# Tuning a minibinder against a bacterial cyclase

The target is a bacterial cyclase, or possibly one domain of it.

Target sequence: MALMLFSFEVDNYDEWKQLFDSDPGGRKSLAKGHRIFRSVDNPNEIFLSVEYASADDARTVLTRLQEAGVFQRFRPRLDPAITELAEEKTY

Starting minibinder: RTAVEVNKDFYDEVLEIKPPEAFSKFQSFQYEQIDKSDFSEEEKEELKQFIRDRIDELLEENQ

Structure prediction before any mutation:
Amino acid sequence: MALMLFSFEVDNYDEWKQLFDSDPGGRKSLAKGHRIFRSVDNPNEIFLSVEYASADDARTVLTRLQEAGVFQRFRPRLDPAITELAEEKTY
Amino acid sequence: RTAVEVNKDFYDEVLEIKPPEAFSKFQSFQYEQIDKSDFSEEEKEELKQFIRDRIDELLEENQ
Repeated sequence: MALMLFSFEVDNYDEWKQLFDSDPGGRKSLAKGHRIFRSVDNPNEIFLSVEYASADDARTVLTRLQEAGVFQRFRPRLDPAITELAEEKTY
Repeated sequence: RTAVEVNKDFYDEVLEIKPPEAFSKFQSFQYEQIDKSDFSEEEKEELKQFIRDRIDELLEENQ
């Protein structure tokens, strides 16, 4: 299991969401799910988590997003990172 | 703005920066995503036509 983590600022959340939902990078063929977080203090600051079965799947979609030019449209705060879970704990 | 208009802006922005040799691959992949999308059949046709027309326009600029 791998997560692609990305953070960026958008001008309009609803417009960004409309493009995201159209899936220009083809994530739905490989992704297991996603979570979208909006900053409490600045709701146009987006934190996106997309889960894949493997790091290789995540890399495939990252390449598709780069080739599709999706990253041209917003101001990145965190370049996309492919991560694995190191620890999960409930308090 | 509508989801169709937002997606058209995306296609226009990307095609303006891509080299012409990349147009066919971009078009094919985006047509595939449009086909899998939740857009209506009319909206799908509109988006595909926009991509085709914009590519044609850009290629004519280089004649």

Every structure and every change in binding here is computed, not measured.

## 1. Positions 3 and 14

In the binder's first helix, Ala3 rests on target Gln18, and Val14 on target Ala68 and Gly69. Is binding lost with p.Ala3Asn/p.Val14Ala?

No, the prediction is a gain, and this candidate becomes the reference for subsequent mutations. Asn3 still meets Gln18, while Ala14 only grazes Ala68, which binder Phe26 now contacts. A smaller residue 14 may let the surfaces settle together, though either mutation could be responsible.

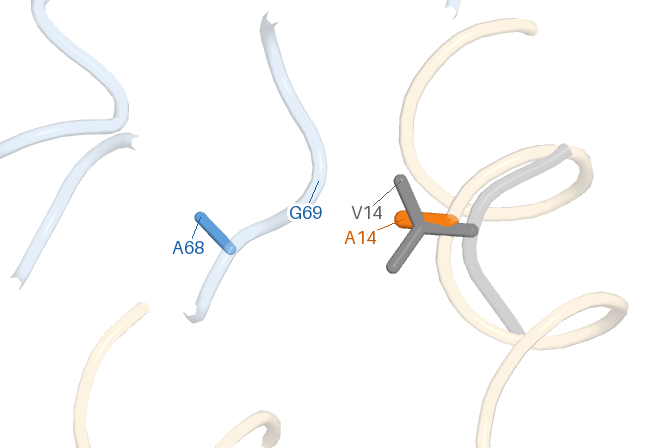
The p.Val14Ala site beside target Ala68 and Gly69, with the old side chain gray, the new one orange and target residues blue. In every panel, a dashed line is a polar contact in that particular model; some don't hold up in repeat predictions, and the text doesn't count them.

## 2. Positions 2, 6, 7 and 17

Binder Thr2 brushes target Gln18, Val6 lies against Glu15 and Gln18, Asn7 hydrogen-bonds to Ser22, and Ile17 leans on Gln72. Suppose we introduce p.Thr2Ser/p.Val6Pro/p.Asn7Met/p.Ile17Lys. What happens?

Predicted binding decreases. Most contacts persist, but Met7 trades the hydrogen bond for packing against target Leu19 and Ser22. That loss may matter, as may proline's tendency to disturb a helix.

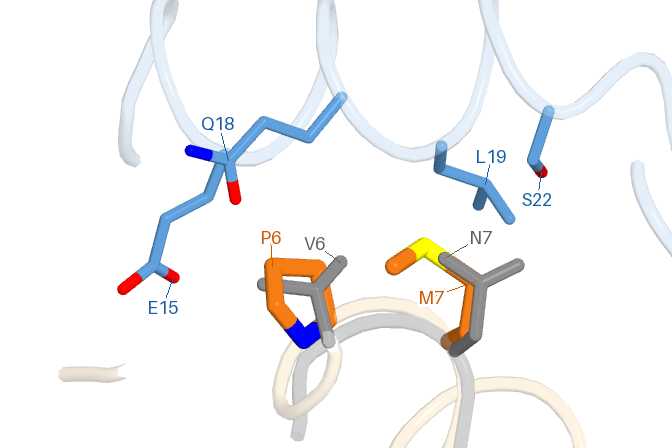
Mutations p.Val6Pro/p.Asn7Met near target Glu15, Gln18, Leu19 and Ser22.

## 3. Positions 3 and 25

Binder Asn3 touches target Gln18, and Lys25, in the second helix, forms a salt bridge with target Glu67. Does p.Asn3Asp/p.Lys25Glu reduce affinity?

Yes, computed affinity falls. Asp3 keeps its contact, but Glu25 puts a negative charge beside Glu67. Turning attraction into repulsion is the likeliest cause.

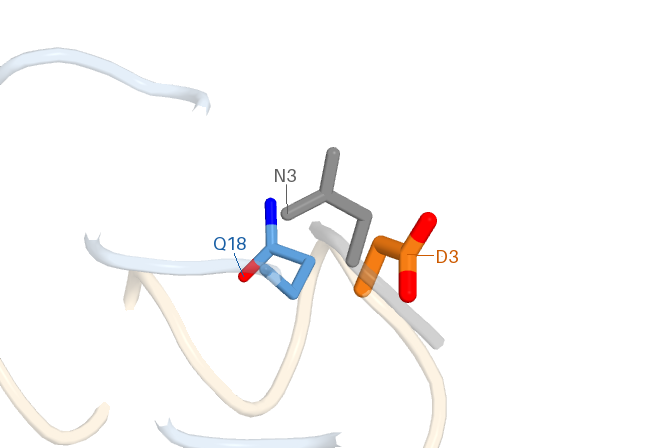
Mutation p.Asn3Asp beside target Gln18.

## 4. Positions 18 and 25

From the loop between these helices, binder Lys18 hydrogen-bonds to the backbone of target Glu67, the residue Lys25 pairs with. If p.Lys18Ile/p.Lys25Glu were built, would it beat the reference?

Probably not; it is predicted to fall far short, with no reliable placement on the target. Isoleucine's side chain cannot hydrogen-bond and glutamate repels Glu67, so both links are presumably gone.

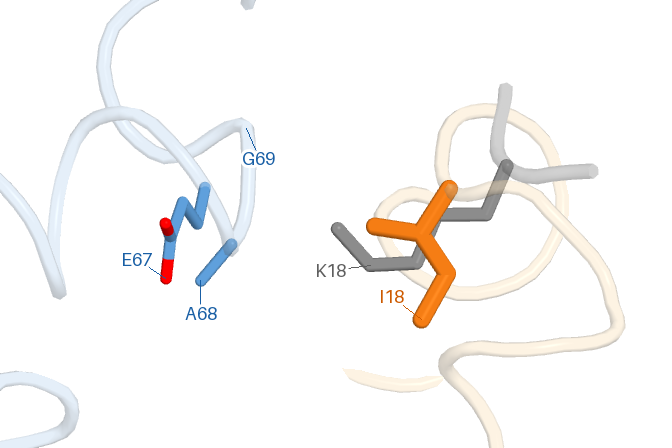
Mutation p.Lys18Ile near target Glu67, Ala68 and Gly69.

## 5. Positions 9 and 13

Binder Asp9 skims target Arg73, while Glu13 makes a salt bridge with it. Can p.Asp9Gln/p.Glu13Phe out-bind the reference?

No, they roughly tie in the prediction, and the reference stays. Gln9 has no lasting contact, but Phe13 lies against target Gln72 and Arg73. This packing, with small gains elsewhere, may offset the lost salt bridge.

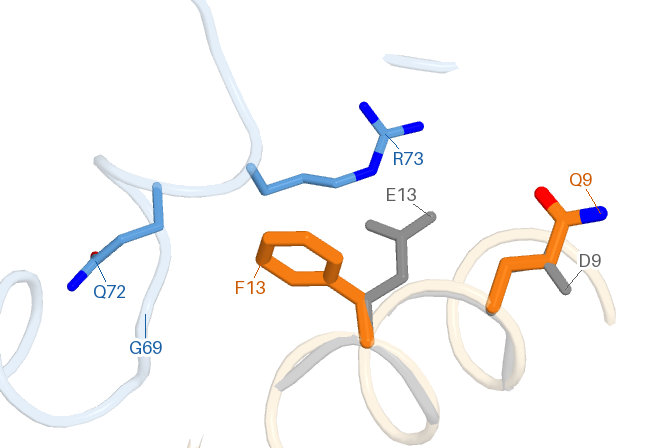
Mutations p.Asp9Gln/p.Glu13Phe near target Gln72 and Arg73.

## 6. Positions 10 and 18

Binder Phe10 nestles among target Leu19, Pro24, Ala68, Val70 and Arg73, and Lys18 holds the Glu67 backbone. Is binding lost with p.Phe10Gln/p.Lys18Asn?

Yes, predicted binding declines sharply, and no dependable complex emerges. Polar glutamine probably suits this largely hydrophobic patch poorly, and asparagine may lack lysine's reach.

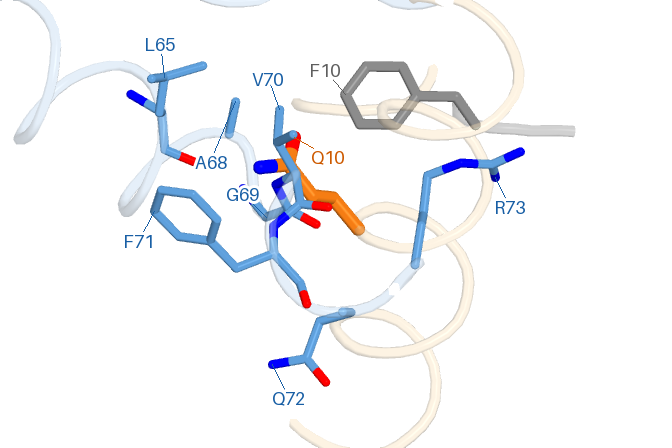
Mutation p.Phe10Gln, overlaid on the reference pose, near target Ala68, Val70 and Arg73.

## 7. Positions 1, 9, 10 and 18

Binder Arg1 pairs with target Glu15 but sits near the like charge of Arg73. Asp9 grazes Arg73, Phe10 occupies the hydrophobic patch, and Lys18 bonds to Glu67. What happens with p.Arg1Lys/p.Asp9Tyr/p.Phe10Leu/p.Lys18Gly?

Computed binding drops steeply, leaving the binder's position uncertain. Leucine may underfill the patch and glycine has no side chain to offer, but four simultaneous mutations obscure the cause.

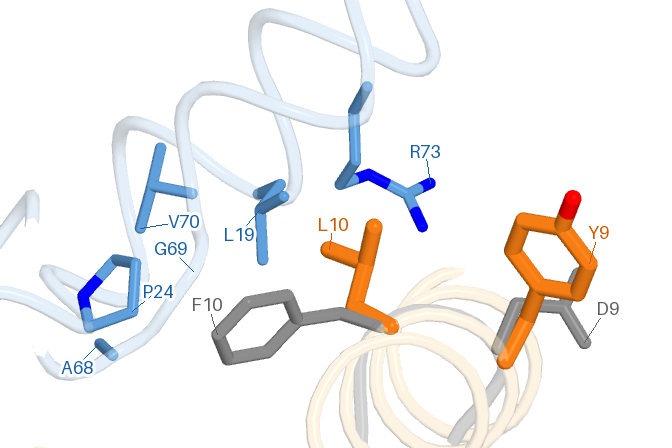
Mutations p.Asp9Tyr/p.Phe10Leu, overlaid on the reference pose, near target Leu19, Pro24, Val70 and Arg73.

## 8. Positions 7 and 29

Binder Asn7 bonds to target Ser22, and Phe29, in the second helix, rests on target Gly25 and Arg64. Does p.Asn7Val/p.Phe29Tyr lower affinity?

Yes, predicted affinity is much lower, with no trustworthy pose. Valine cannot replace the hydrogen bond, and tyrosine's added hydroxyl may crowd the target.

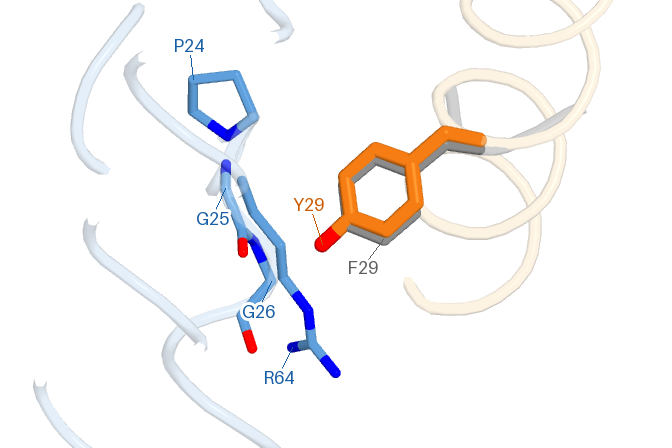
Mutation p.Phe29Tyr near target Gly25 and Arg64.

## 9. Positions 14 and 25

Binder Ala14 lightly touches target Ala68, and Lys25 pairs with Glu67. Would p.Ala14Gly/p.Lys25Tyr, once made, outdo the reference?

Probably not; it trails badly in the prediction and finds no convincing pose. Tyrosine cannot form the salt bridge, and glycine may loosen the middle of the first helix.

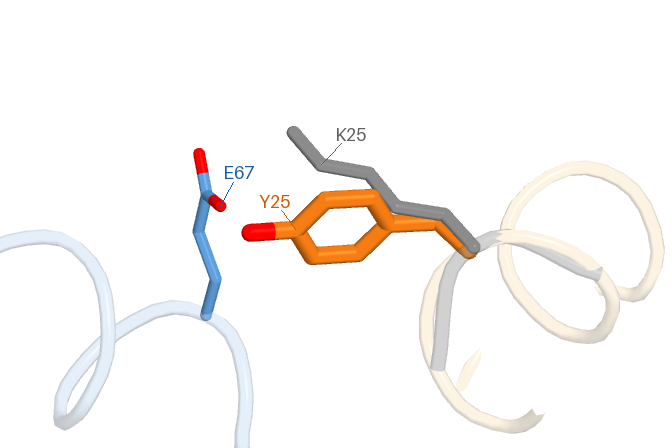
Mutation p.Lys25Tyr, overlaid on the reference pose, beside target Glu67.

## 10. Positions 7 and 13

Binder Asn7 hydrogen-bonds to target Ser22, and Glu13 has its salt bridge with Arg73. Can p.Asn7Gln/p.Glu13Gln bind better than the reference?

Yes, it is predicted to, and it becomes the new reference. Gln7 keeps the bond to Ser22, and Gln13 hydrogen-bonds to Arg73, so residue 13 apparently needs no charge. Glutamine's longer reach and greater helix preference than asparagine might help at 7, though the contacts do not settle it.

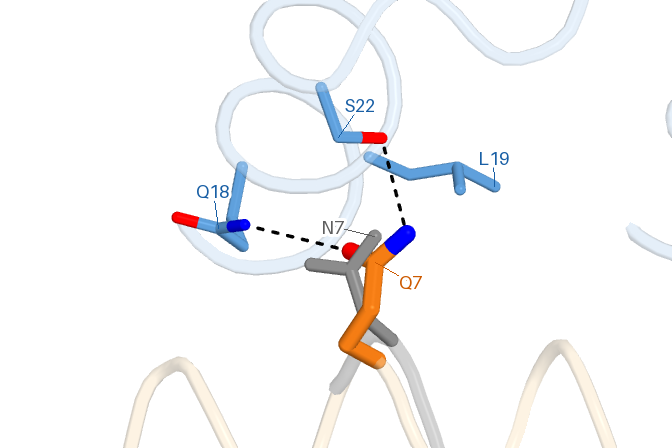
Mutation p.Asn7Gln near target Gln18, Leu19 and Ser22.

## 11. Positions 7 and 30

Binder Gln7 bonds to target Ser22. In the second helix, Gln30 lies against target Pro24 and hydrogen-bonds to its backbone. Is binding lost with p.Gln7Leu/p.Gln30Tyr?

Yes, modelled binding declines greatly. Tyr30 retains both interactions, but Leu7 merely rests on Ser22. Despite new hydrogen bonds elsewhere, binder Val6 leaves target Glu15, Lys18 loses a bond to Ala68, and Phe26 leaves Ala68. The bulkier ring may be shifting the interface, compounding the loss at Ser22.

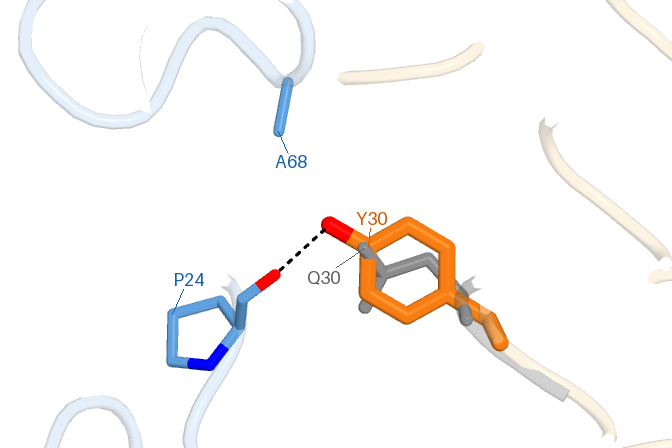
Mutation p.Gln30Tyr near target Pro24 and Ala68.

## 12. Positions 18 and 39

Binder Lys18 now bonds to the backbones of target Glu67 and Ala68 and lies against Ala68. Phe39, in a loop, just brushes target Gln18. Say we introduce p.Lys18Arg/p.Phe39Arg. How does binding respond?

It is predicted to decrease. Arg18 keeps both hydrogen bonds but loses the packing, and Arg39 only skims target Ser22. Binder Phe26 and Gln30 also lose packing against Ala68 and Pro24, respectively. Arginine's broader tip may fit less snugly at 18.

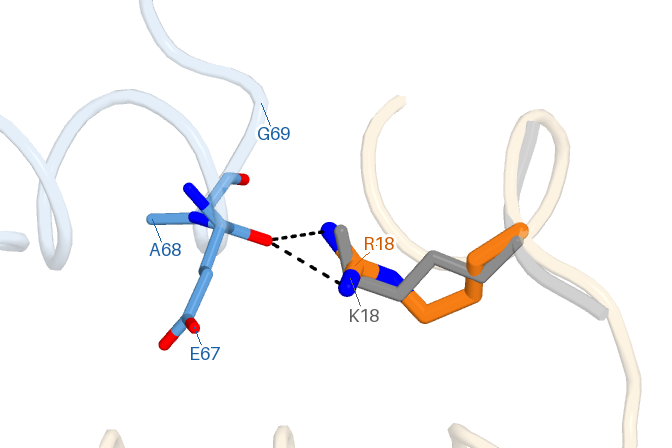
Mutation p.Lys18Arg near target Glu67, Ala68 and Gly69.

## 13. Positions 6, 7, 11 and 29

Binder Val6 touches target Glu15 and Gln18, Gln7 bonds to Ser22, Tyr11 has no consistent contact, and Phe29 covers Gly25, Gly26 and Arg64. Does p.Val6Glu/p.Gln7Ile/p.Tyr11Phe/p.Phe29Tyr reduce affinity?

Yes, heavily in the prediction, and the pose is unresolved. Glu6 would bring like charge toward Glu15. As in candidate 8, Tyr29 accompanies a nonpolar residue 7, so their effects remain entangled.

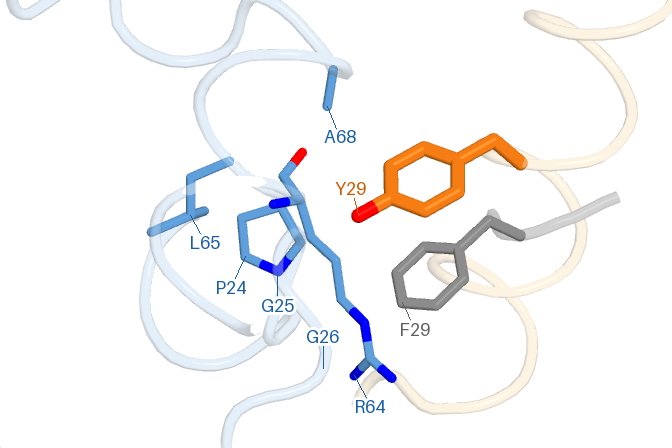
Mutation p.Phe29Tyr near target Gly25, Gly26 and Arg64.

## 14. Positions 3, 26, 30 and 33

Binder Asn3 now hydrogen-bonds to target Gln18, Phe26 rests on Ala68, Gln30 holds Pro24, and Gln33 skims Ser22, Asp23, Pro24 and Gly26. Assuming p.Asn3Ala/p.Phe26Trp/p.Gln30Val/p.Gln33Asp were built, would it beat the reference?

Probably not; predicted binding is far weaker, without a settled pose. Ala3 and Val30 cannot make the side-chain hydrogen bonds, Trp26 may be too bulky, and Asp33 could repel target Asp23.

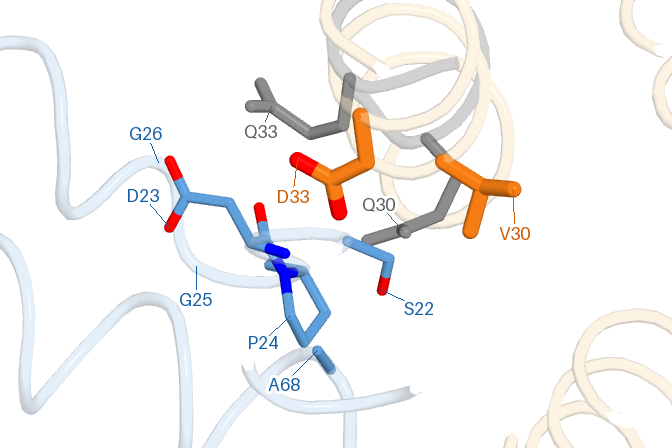
Mutations p.Gln30Val/p.Gln33Asp, overlaid on the reference pose, near target Ser22, Asp23, Pro24 and Gly26.

## 15. Positions 1 and 17

Binder Arg1 forms a salt bridge with target Glu15, though it lies near Arg73, and Ile17 leans on Gln72. Can p.Arg1Phe/p.Ile17Leu out-bind the reference?

No, it falls far short in the prediction and cannot be reliably placed. Losing the salt bridge is a plausible cause, though leucine's different branching could also matter.

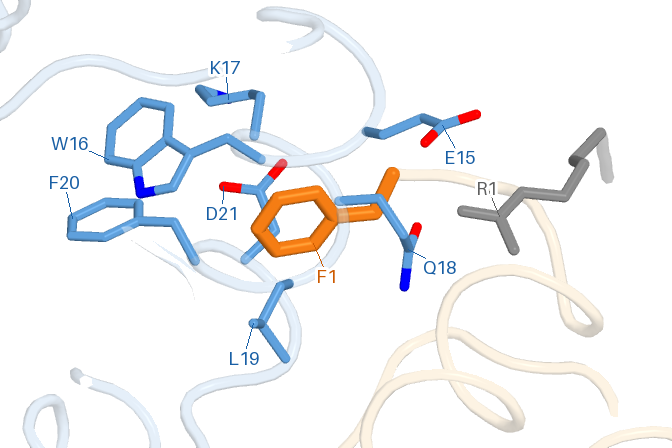
Mutation p.Arg1Phe, overlaid on the reference pose, near target Glu15, Gln18 and Leu19.

## 16. Positions 10 and 17

Binder Phe10 sits among target Leu19, Pro24, Val70 and Arg73, while Ile17 meets Gln72. Is binding lost with p.Phe10Val/p.Ile17Leu?

Yes, computed binding falls a long way, with no credible pose. Valine is hydrophobic but probably too small to span the patch. Leu17 also appears in the previous candidate, so it may share the blame.

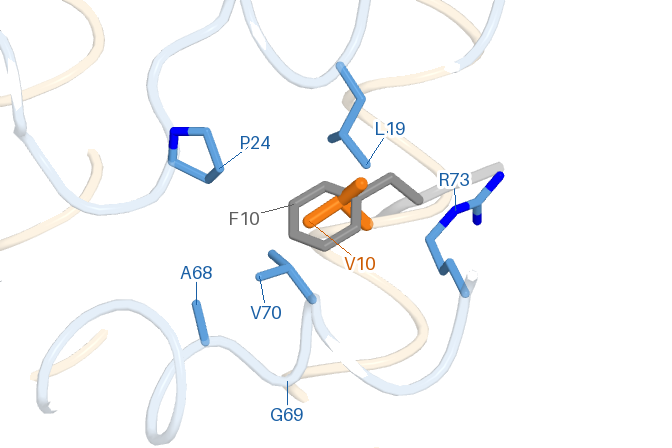
Mutation p.Phe10Val near target Leu19, Pro24, Val70 and Arg73.

## 17. Positions 7, 9, 18 and 30

In this reference, binder Asp9 makes a salt bridge with target Arg73. Gln7 bonds to Ser22, Lys18 to Glu67 and Ala68, and Gln30 to Pro24. What follows from p.Gln7Val/p.Asp9Trp/p.Lys18Gln/p.Gln30Ile?

Predicted binding decreases drastically, and no arrangement is dependable. Disturbing four polar links together probably costs too much, although none can be singled out.

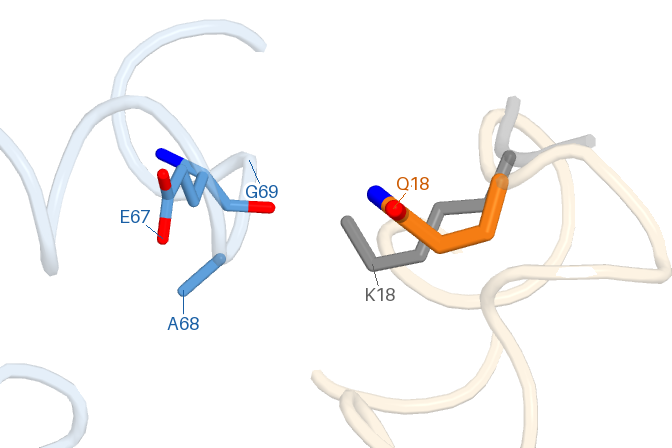
Mutation p.Lys18Gln, overlaid on the reference pose, near target Glu67, Ala68 and Gly69.

## 18. Positions 7 and 10

Binder Gln7 bonds to target Ser22, beside the patch that Phe10 fills. Does p.Gln7Leu/p.Phe10Glu weaken affinity?

Yes, modelled affinity is far lower, and the placement is doubtful. Leucine forfeits the hydrogen bond. Glutamate might attract target Arg73, but burying its charge against Leu19, Pro24 and Val70 is likely costly.

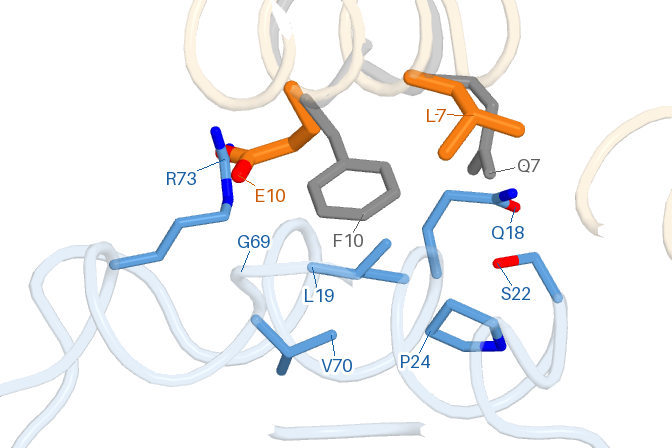
Mutations p.Gln7Leu/p.Phe10Glu, overlaid on the reference pose, near target Leu19, Ser22, Pro24, Val70 and Arg73.

## 19. Positions 17, 29, 30 and 39

Binder Ile17 touches target Gln72, Phe29 covers Gly25, Gly26 and Arg64, Gln30 bonds to Pro24, and Phe39 grazes Gln18. If p.Ile17Gly/p.Phe29Met/p.Gln30Met/p.Phe39Arg were built, would it beat the reference?

Most likely, yes; predicted binding improves, and it takes over as the reference. Met29 lies against target Arg64 and Ala68, and Met30 against Pro24, without the hydrogen bond. Gly17 hardly reaches Gln72, and Arg39 has no stable contact. Binder Val6 shifts from target Gln18 to Leu19, and Gln33 settles on Asp23. Flexible methionines may mold better to this surface, but no mutation is isolated.

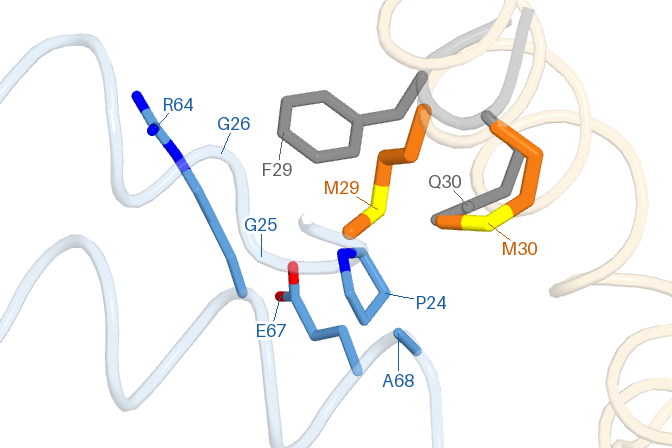
Mutations p.Phe29Met/p.Gln30Met near target Pro24, Arg64 and Ala68.

## What the predictions favor

Candidate 19 is the best overall, carrying forward the mutations of candidates 1 and 10. It is predicted to bind far better than the starting design, with a confidently modelled interface.

Final sequence: RTNVEVQKDFYDQALEGKPPEAFSKFQSMMYEQIDKSDRSEEEKEELKQFIRDRIDELLEENQ

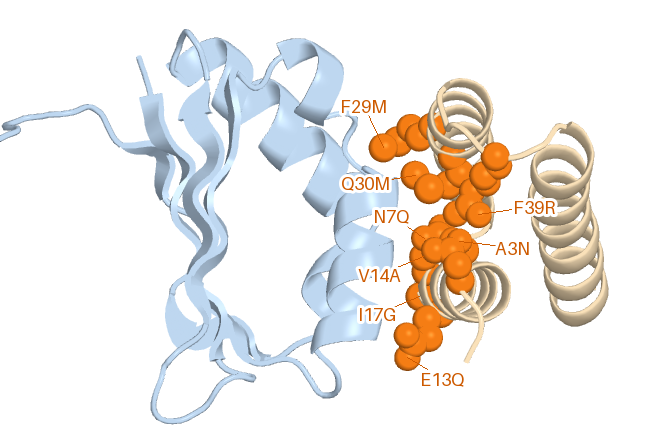
The final complex, with the target pale blue, the binder pale orange and side chains that differ from the start as orange spheres.

Because mutations always came in groups, each preference is an inference. The predictions favor a large aromatic residue at binder position 10, against target Leu19, Pro24, Val70 and Arg73. They also favor a hydrogen-bonding amide at 7 for target Ser22, and lysines at 18 and 25 for the backbone and charge of target Glu67.

Around these, the favored binder has Arg1 paired with target Glu15, Asn3 bonded to Gln18, and Asp9 and Gln13 engaging Arg73. Nonpolar packing comes from binder Val6 on target Glu15 and Leu19, Phe26 on Ala68, and methionines at 29 and 30 on Arg64, Ala68 and Pro24. Binder positions 14 and 17 can be small, and 39 needs no contact.

The predictions argue against smaller or polar replacements for binder Phe10, nonpolar residues at 7, substitutes for Lys18, and negative charge facing target Glu15 or Glu67. Leucine at binder position 17 and tyrosine at 29 or 30 also warrant caution, since they appear only in candidates predicted to bind far worse.